The target is Mobile element protein from Planctomycetia, possibly a single domain of it.

Target sequence: MTAAAFYKLVLALWGEEWRPELRKLLEAHGHSYSRQSVWNWKAGKSPVPDPVAFILEAERKRRKEVSQSPDSTHQPRKEAP

Starting minibinder sequence: SLYEETQRLARRFDVDIEFKVEKNYAMVIAYPSSIPPLRVLLSKENKGVVDKMAREILSFLRKLVREGKRDSKELEKFLIKLTKKYKKKYGVQ

All structures and binding effects described here are computed, and none has been measured.

What does Y31F, in the binder's second strand, do to the starting design?

Prediction: The variant is predicted to bind much more weakly. Binder Y31 rests against target R35, Q36 and W39, and with phenylalanine the complex can no longer be modelled reliably. Only the hydroxyl is removed, so that group seems to matter, although it has no evident hydrogen-bond partner on the target. The starting design remains the template, the best design so far and the base for each new variant.

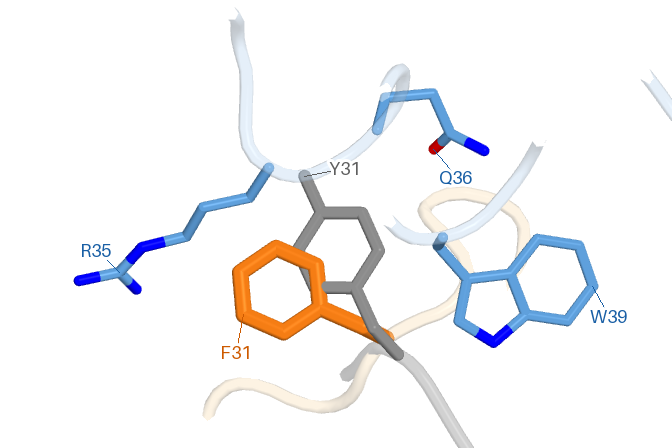
Y31F beside target R35, Q36 and W39, with the old side chain in gray, the new one in orange and target residues in blue. Each close-up shows one of several predicted models, with close polar atoms joined by dashes; the text follows the consensus of the predictions, so the two can differ.

How does the binder fare with D16E/S33V, in its first strand and a loop?

Prediction: Predicted affinity decreases sharply. In the template, binder D16 lies against target R19 and R35 and forms a salt bridge with R35, while binder S33 only grazes target K42. The variant has no dependable binding position. Lengthening the acid could upset its fit by the arginines, but this pair cannot separate that effect from the valine's.

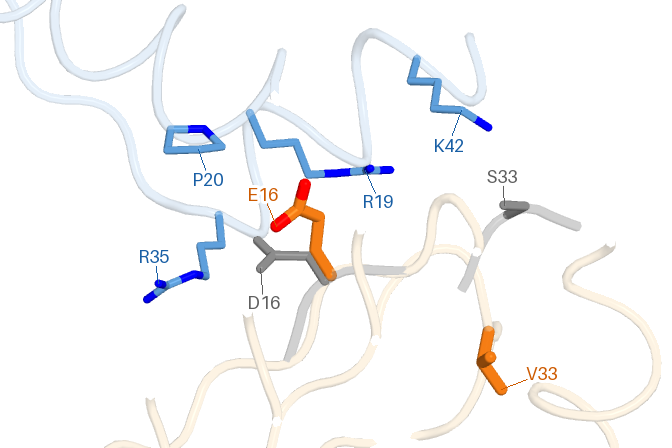
D16E/S33V overlaid on the template's pose, with target R19, P20, R35 and K42.

What happens with Y31N in the binder?

Prediction: This is a far poorer predicted binder, and its placement on the target is uncertain. Asparagine is polar but lacks the broad ring that tyrosine lays against target R35, Q36 and W39. Taken with Y31F, this suggests that neither a ring nor a polar group is enough alone.

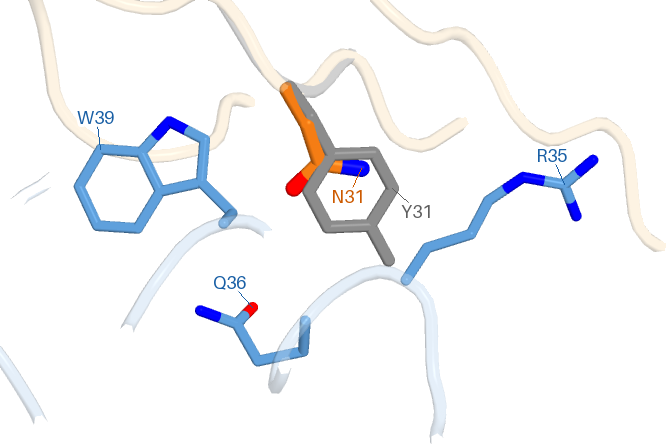
Y31N overlaid on the template's pose, with target R35, Q36 and W39.

What is the effect of P36E, in a binder loop?

Prediction: The variant is predicted to bind more tightly. Binder P36 makes only glancing contact with target W39, whereas the glutamate forms a salt bridge with target K45. Trading a marginal contact for a charge pair is the likely source of the gain. P36E is carried forward into the template.

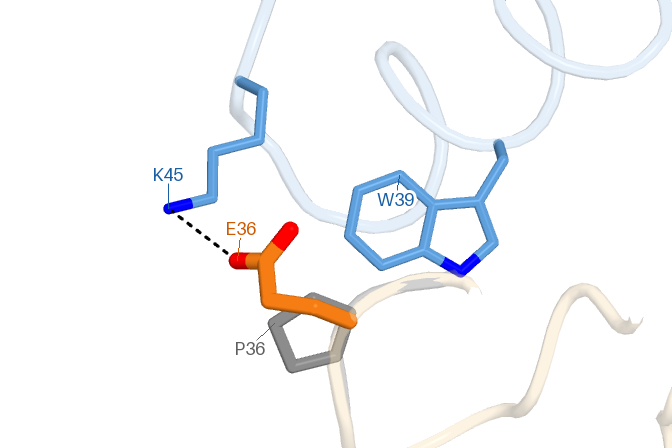
P36E with target W39 and K45.

How does the binder respond to R12K/Y31F, in its first helix and second strand?

Prediction: A large decrease in predicted affinity follows. The template's R12 lies against target E16 and forms a salt bridge with it, and its Y31 covers target R35, Q36 and W39. No trustworthy arrangement emerges for the variant. Lysine preserves the positive charge, and Y31F has already been costly alone, so the phenylalanine is the likelier cause.

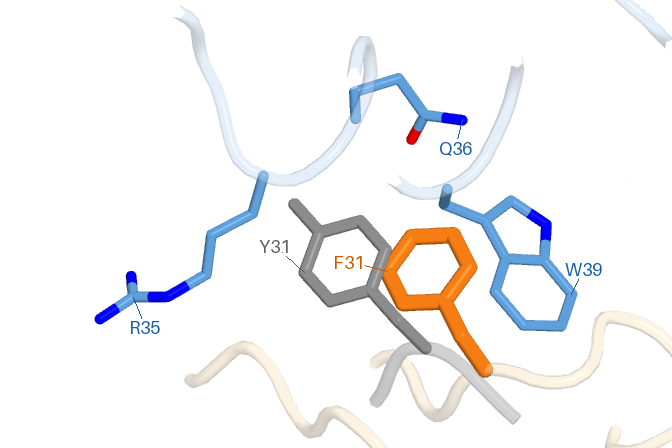
The Y31F substitution with target R35, Q36 and W39.

What comes of R11Q/P37F, in the binder's first helix and a loop?

Prediction: The variant is expected to bind far more weakly, and the model cannot place it with confidence. Binder R11 lies along target E17 and P20, with a salt bridge to E17, and binder P37 sits against target W39. Glutamine removes the charge, while phenylalanine replaces a compact, rigid residue with a bulky one. Either or both could be responsible.

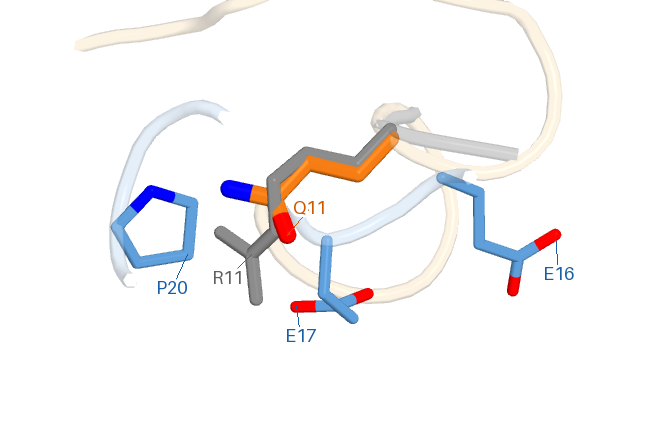
The R11Q substitution overlaid on the template's pose, with target E16, E17 and P20.

Where does R12K/I35Y, again in the first helix and a loop, leave the binder?

Prediction: Predicted affinity is essentially unchanged. Binder K12 keeps the salt bridge to target E16, though it lies less closely against that residue than arginine does. At binder position 35, tyrosine only brushes target W39, as isoleucine does. The pair appears tolerated, but the template stays as it is.

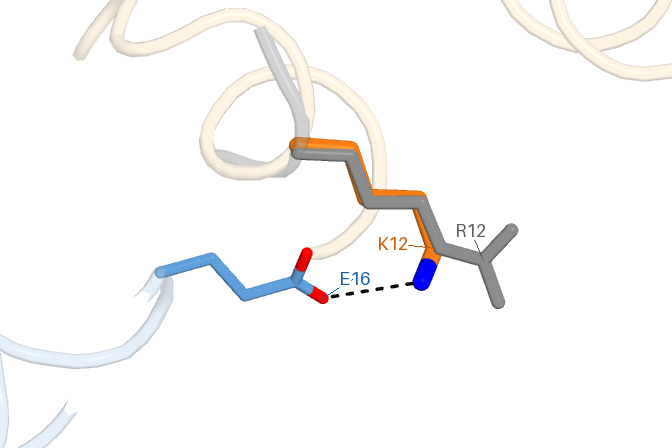
The R12K substitution with target E16.

What does E18Y do in the binder's first strand?

Prediction: It makes a much poorer predicted binder. Binder E18 lies against target R35, placing a negative charge near that arginine. Tyrosine removes the charge and adds bulk, and either change might explain why the variant finds no well-defined position on the target.

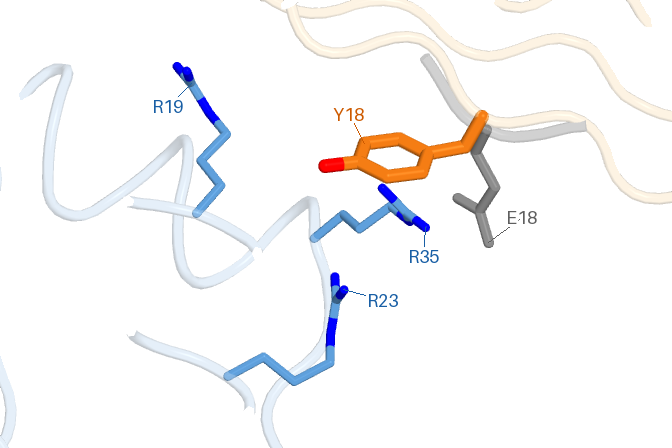
E18Y overlaid on the template's pose, with target R19, R23 and R35.

What about K52L, in the binder's second helix?

Prediction: The variant is predicted to bind about as tightly as the template. Neither lysine nor leucine makes lasting contact with the target here, which probably explains why swapping a charged side chain for a hydrophobic one matters so little. The substitution is not kept.

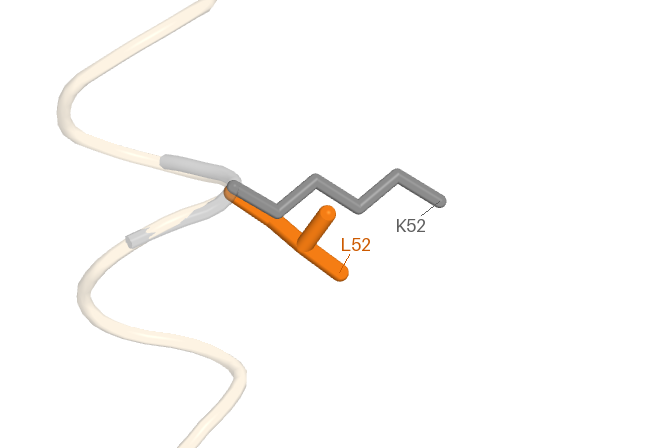
K52L, with no target residue near enough to be drawn.

How does Q7E, in the binder's first helix, affect binding?

Prediction: There is no appreciable change in predicted affinity. Binder Q7 just reaches target R35, and the glutamate holds no steady contact with the target. Nearby, target R35 gains a hydrogen bond to the backbone of binder I17 and a salt bridge with binder E18, but loses its packing against binder D16. These shifts seem to bring no net benefit, and the template keeps Q7.

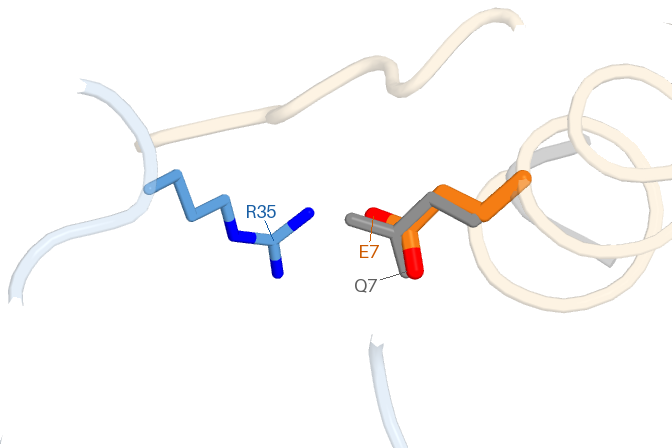
Q7E with target R35.

What follows from R12A in the binder?

Prediction: Modelled binding is much weaker, with no reliable pose for the complex. Alanine can provide neither the salt bridge nor the long contact surface that binder R12 offers target E16. Since both are removed together, this variant cannot tell which matters more.

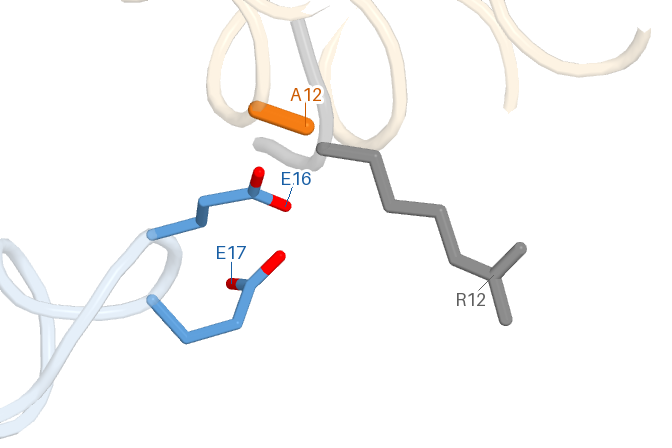
R12A with target E16 and E17.

What does the binder's D16E do on its own?

Prediction: Predicted affinity decreases greatly. Yet the new glutamate lies against target R19 and R35 and bridges to R35, just as the aspartate does, and binder E18 even gains a salt bridge to R35. The contacts do not explain the loss. The result does suggest that D16E could account for the earlier D16E/S33V outcome without help from the valine.

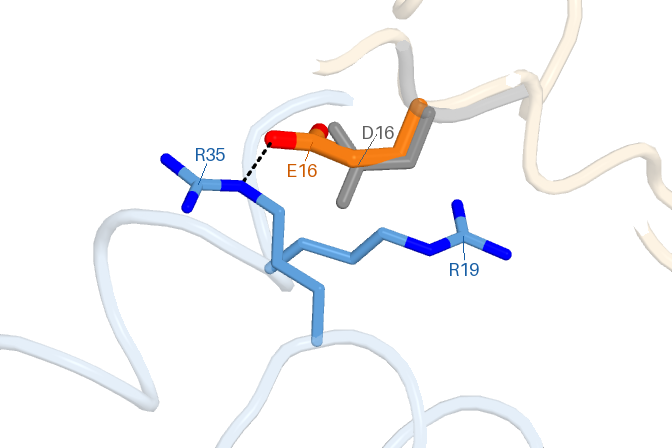
D16E with target R19 and R35.

How does the binder do with I35F/R39S, in a loop and its third strand?

Prediction: The variant is predicted to bind far more weakly, and its docking is uncertain. In the template, binder I35 only skims target W39 and binder R39 only skims target Q36, so the size of the loss is not obvious from the contacts. An aromatic residue at position 35 is tolerated in R12K/I35Y, which points toward R39S, but neither substitution is tested alone.

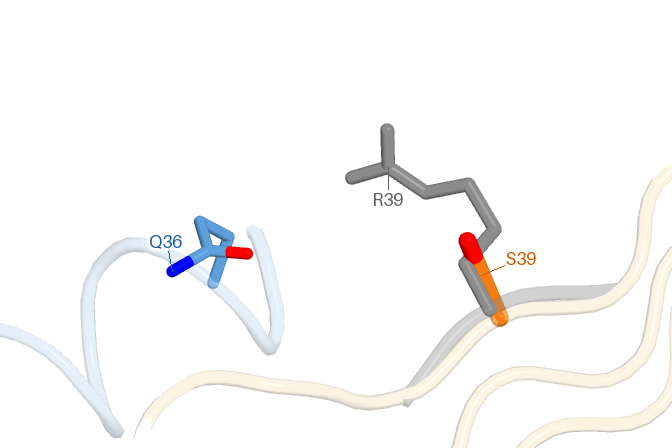
The R39S substitution overlaid on the template's pose, with target Q36.

What is the result of R12Q in the binder?

Prediction: The variant and the template are comparable predicted binders. Glutamine gives up the salt bridge to target E16 but still rests against it. Set beside R12A, this suggests that a side chain long enough to reach target E16 matters more than a positive charge. The template retains R12.

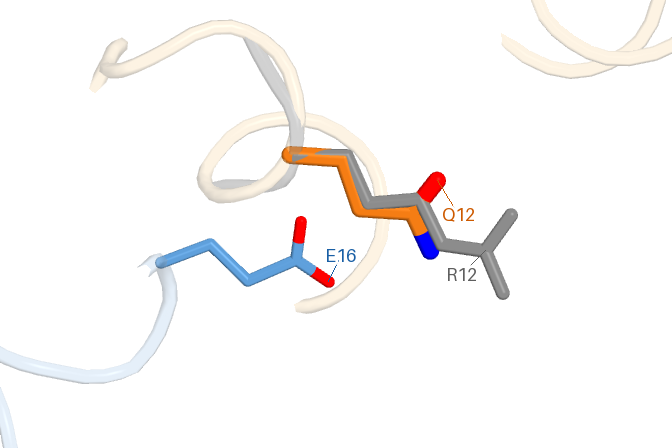
R12Q with target E16.

What happens when the binder carries R12N/Y31W?

Prediction: Predicted affinity decreases. Binder N12 still touches target E16, without the salt bridge, and binder W31 covers target R35, Q36 and W39 as tyrosine does. Target R35 also gains a salt bridge with binder E18 and stops packing against binder D16. The loss cannot be assigned to either substitution. It is milder than with Y31F or Y31N, perhaps because tryptophan, like tyrosine, combines a ring with a polar group.

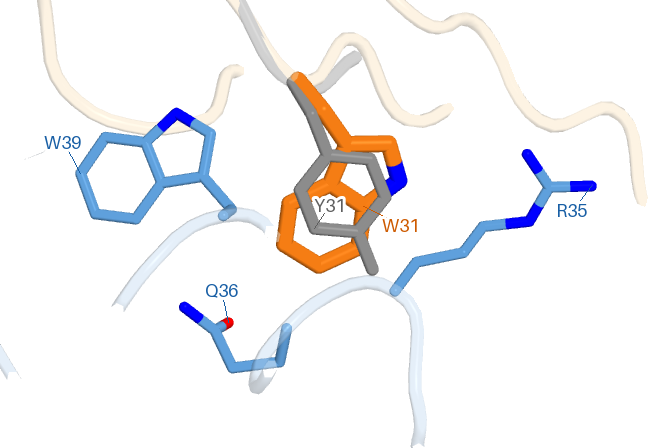
The Y31W substitution with target R35, Q36 and W39.

How does I17K, in the binder's first strand, turn out?

Prediction: It gives a far poorer predicted binder, with no credible bound arrangement. Binder I17 has only slight contact with target R35, so lost packing with the target is an unlikely explanation. Lysine may be unwelcome near the positive target R19 and R35, or it may unsettle a strand that favors a branched, hydrophobic residue.

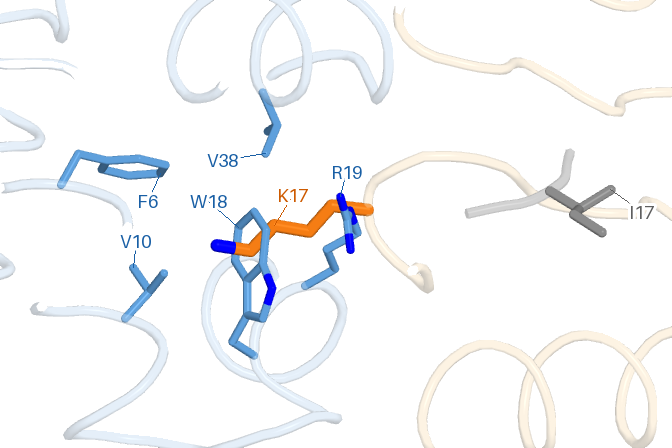
I17K overlaid on the template's pose, with target F6, V10, W18, R19 and V38.

What does D14T do, in the loop after the binder's first helix?

Prediction: The variant is expected to bind much more weakly. Binder D14 hydrogen-bonds to target Y7 and W18, nestles against target Y7, and forms salt bridges with target R19 and K42. Neutral, branched threonine cannot reproduce those charge pairs, which probably explains why the modelled complex loses its definite pose.

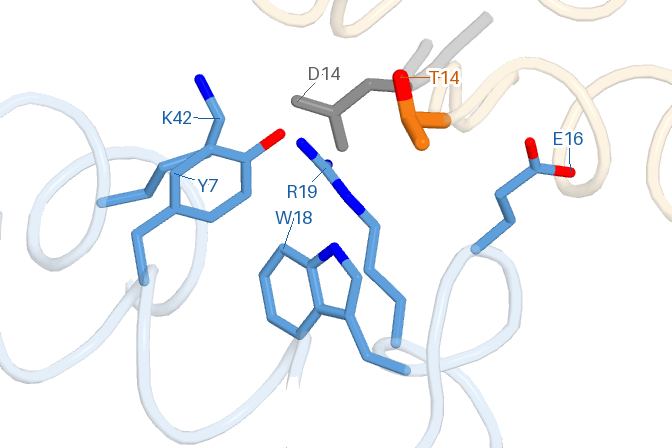
D14T with target Y7, E16, W18, R19 and K42.

What is the effect of R11H, in the binder's first helix?

Prediction: Predicted affinity increases. Binder R11 lies along target E17 and P20 and forms a salt bridge with E17. Histidine replaces that bridge with a hydrogen bond, keeps the packing and extends it to target R19, although binder D14 loses its hydrogen bond to target W18. A compact, largely uncharged ring may sit more comfortably beside target R19 than another arginine does. R11H joins P36E in the template.

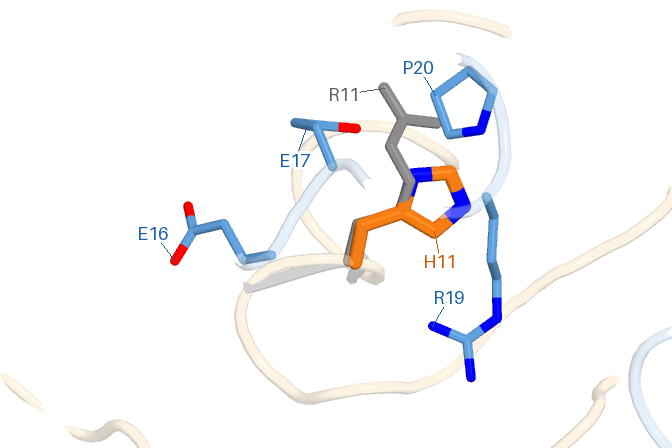
R11H with target E16, E17, R19 and P20.

How does this template respond to Q7E/R12K, both in the binder's first helix?

Prediction: The variant is predicted to bind more tightly. Where binder Q7 hardly reaches target R35, the glutamate now forms a salt bridge with it. Binder K12 preserves arginine's packing and salt bridge with target E16. Target R35 also gains a hydrogen bond to the backbone of binder I17 and loses its packing against binder D16. The new salt bridge is a plausible contributor, but Q7E alone made no difference on the earlier template, so the gain may depend on K12 or H11. Both substitutions are kept.

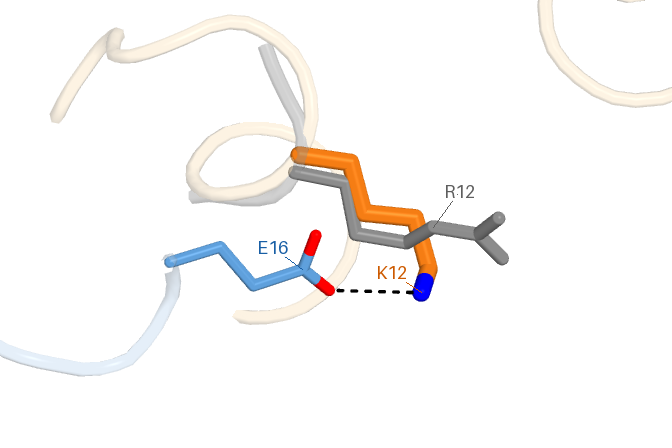
The R12K substitution with target E16.

The best design overall carries Q7E/R11H/R12K/P36E. It is a far better predicted binder than the starting design, and its interface is modelled with confidence.

Final sequence: SLYEETERLAHKFDVDIEFKVEKNYAMVIAYPSSIEPLRVLLSKENKGVVDKMAREILSFLRKLVREGKRDSKELEKFLIKLTKKYKKKYGVQ

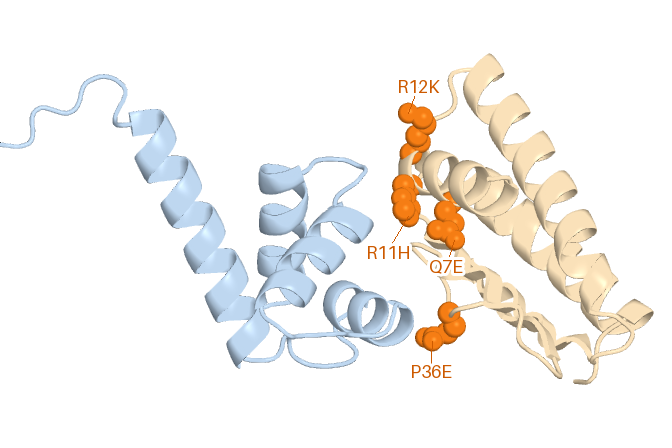
The whole final complex, with the target in pale blue, the binder in pale orange and the side chains that differ from the start as orange spheres.

What, then, does this target want from a binder?

The predictions favor acidic side chains facing the target's basic residues. Binder D14 pairs with target R19 and K42 and hydrogen-bonds to target Y7, while binder E36 reaches target K45. Target R35 is met by salt bridges from binder E7 and D16, the side chain of binder E18 and the backbone of binder I17. Charge is not the whole requirement, since position 16 favors aspartate over glutamate.

Opposite target E16 and E17, the binder's first helix does best with histidine at position 11 and a long polar side chain at position 12, where lysine, arginine and glutamine all appear acceptable. Tyrosine is the preferred residue at binder position 31, against target R35, Q36 and W39. Binder P37 and the backbone of P32 also engage target W39, and binder R39 hydrogen-bonds to target Q36 in the final design.

The predictions argue against phenylalanine or asparagine at binder position 31, alanine at 12, threonine at 14, glutamate at 16, lysine at 17 and tyrosine at 18. R11Q/P37F, I35F/R39S and R12N/Y31W are disfavored as pairs, with the individual effects unresolved. Binder position 52, away from the interface, accepts leucine with no predicted gain.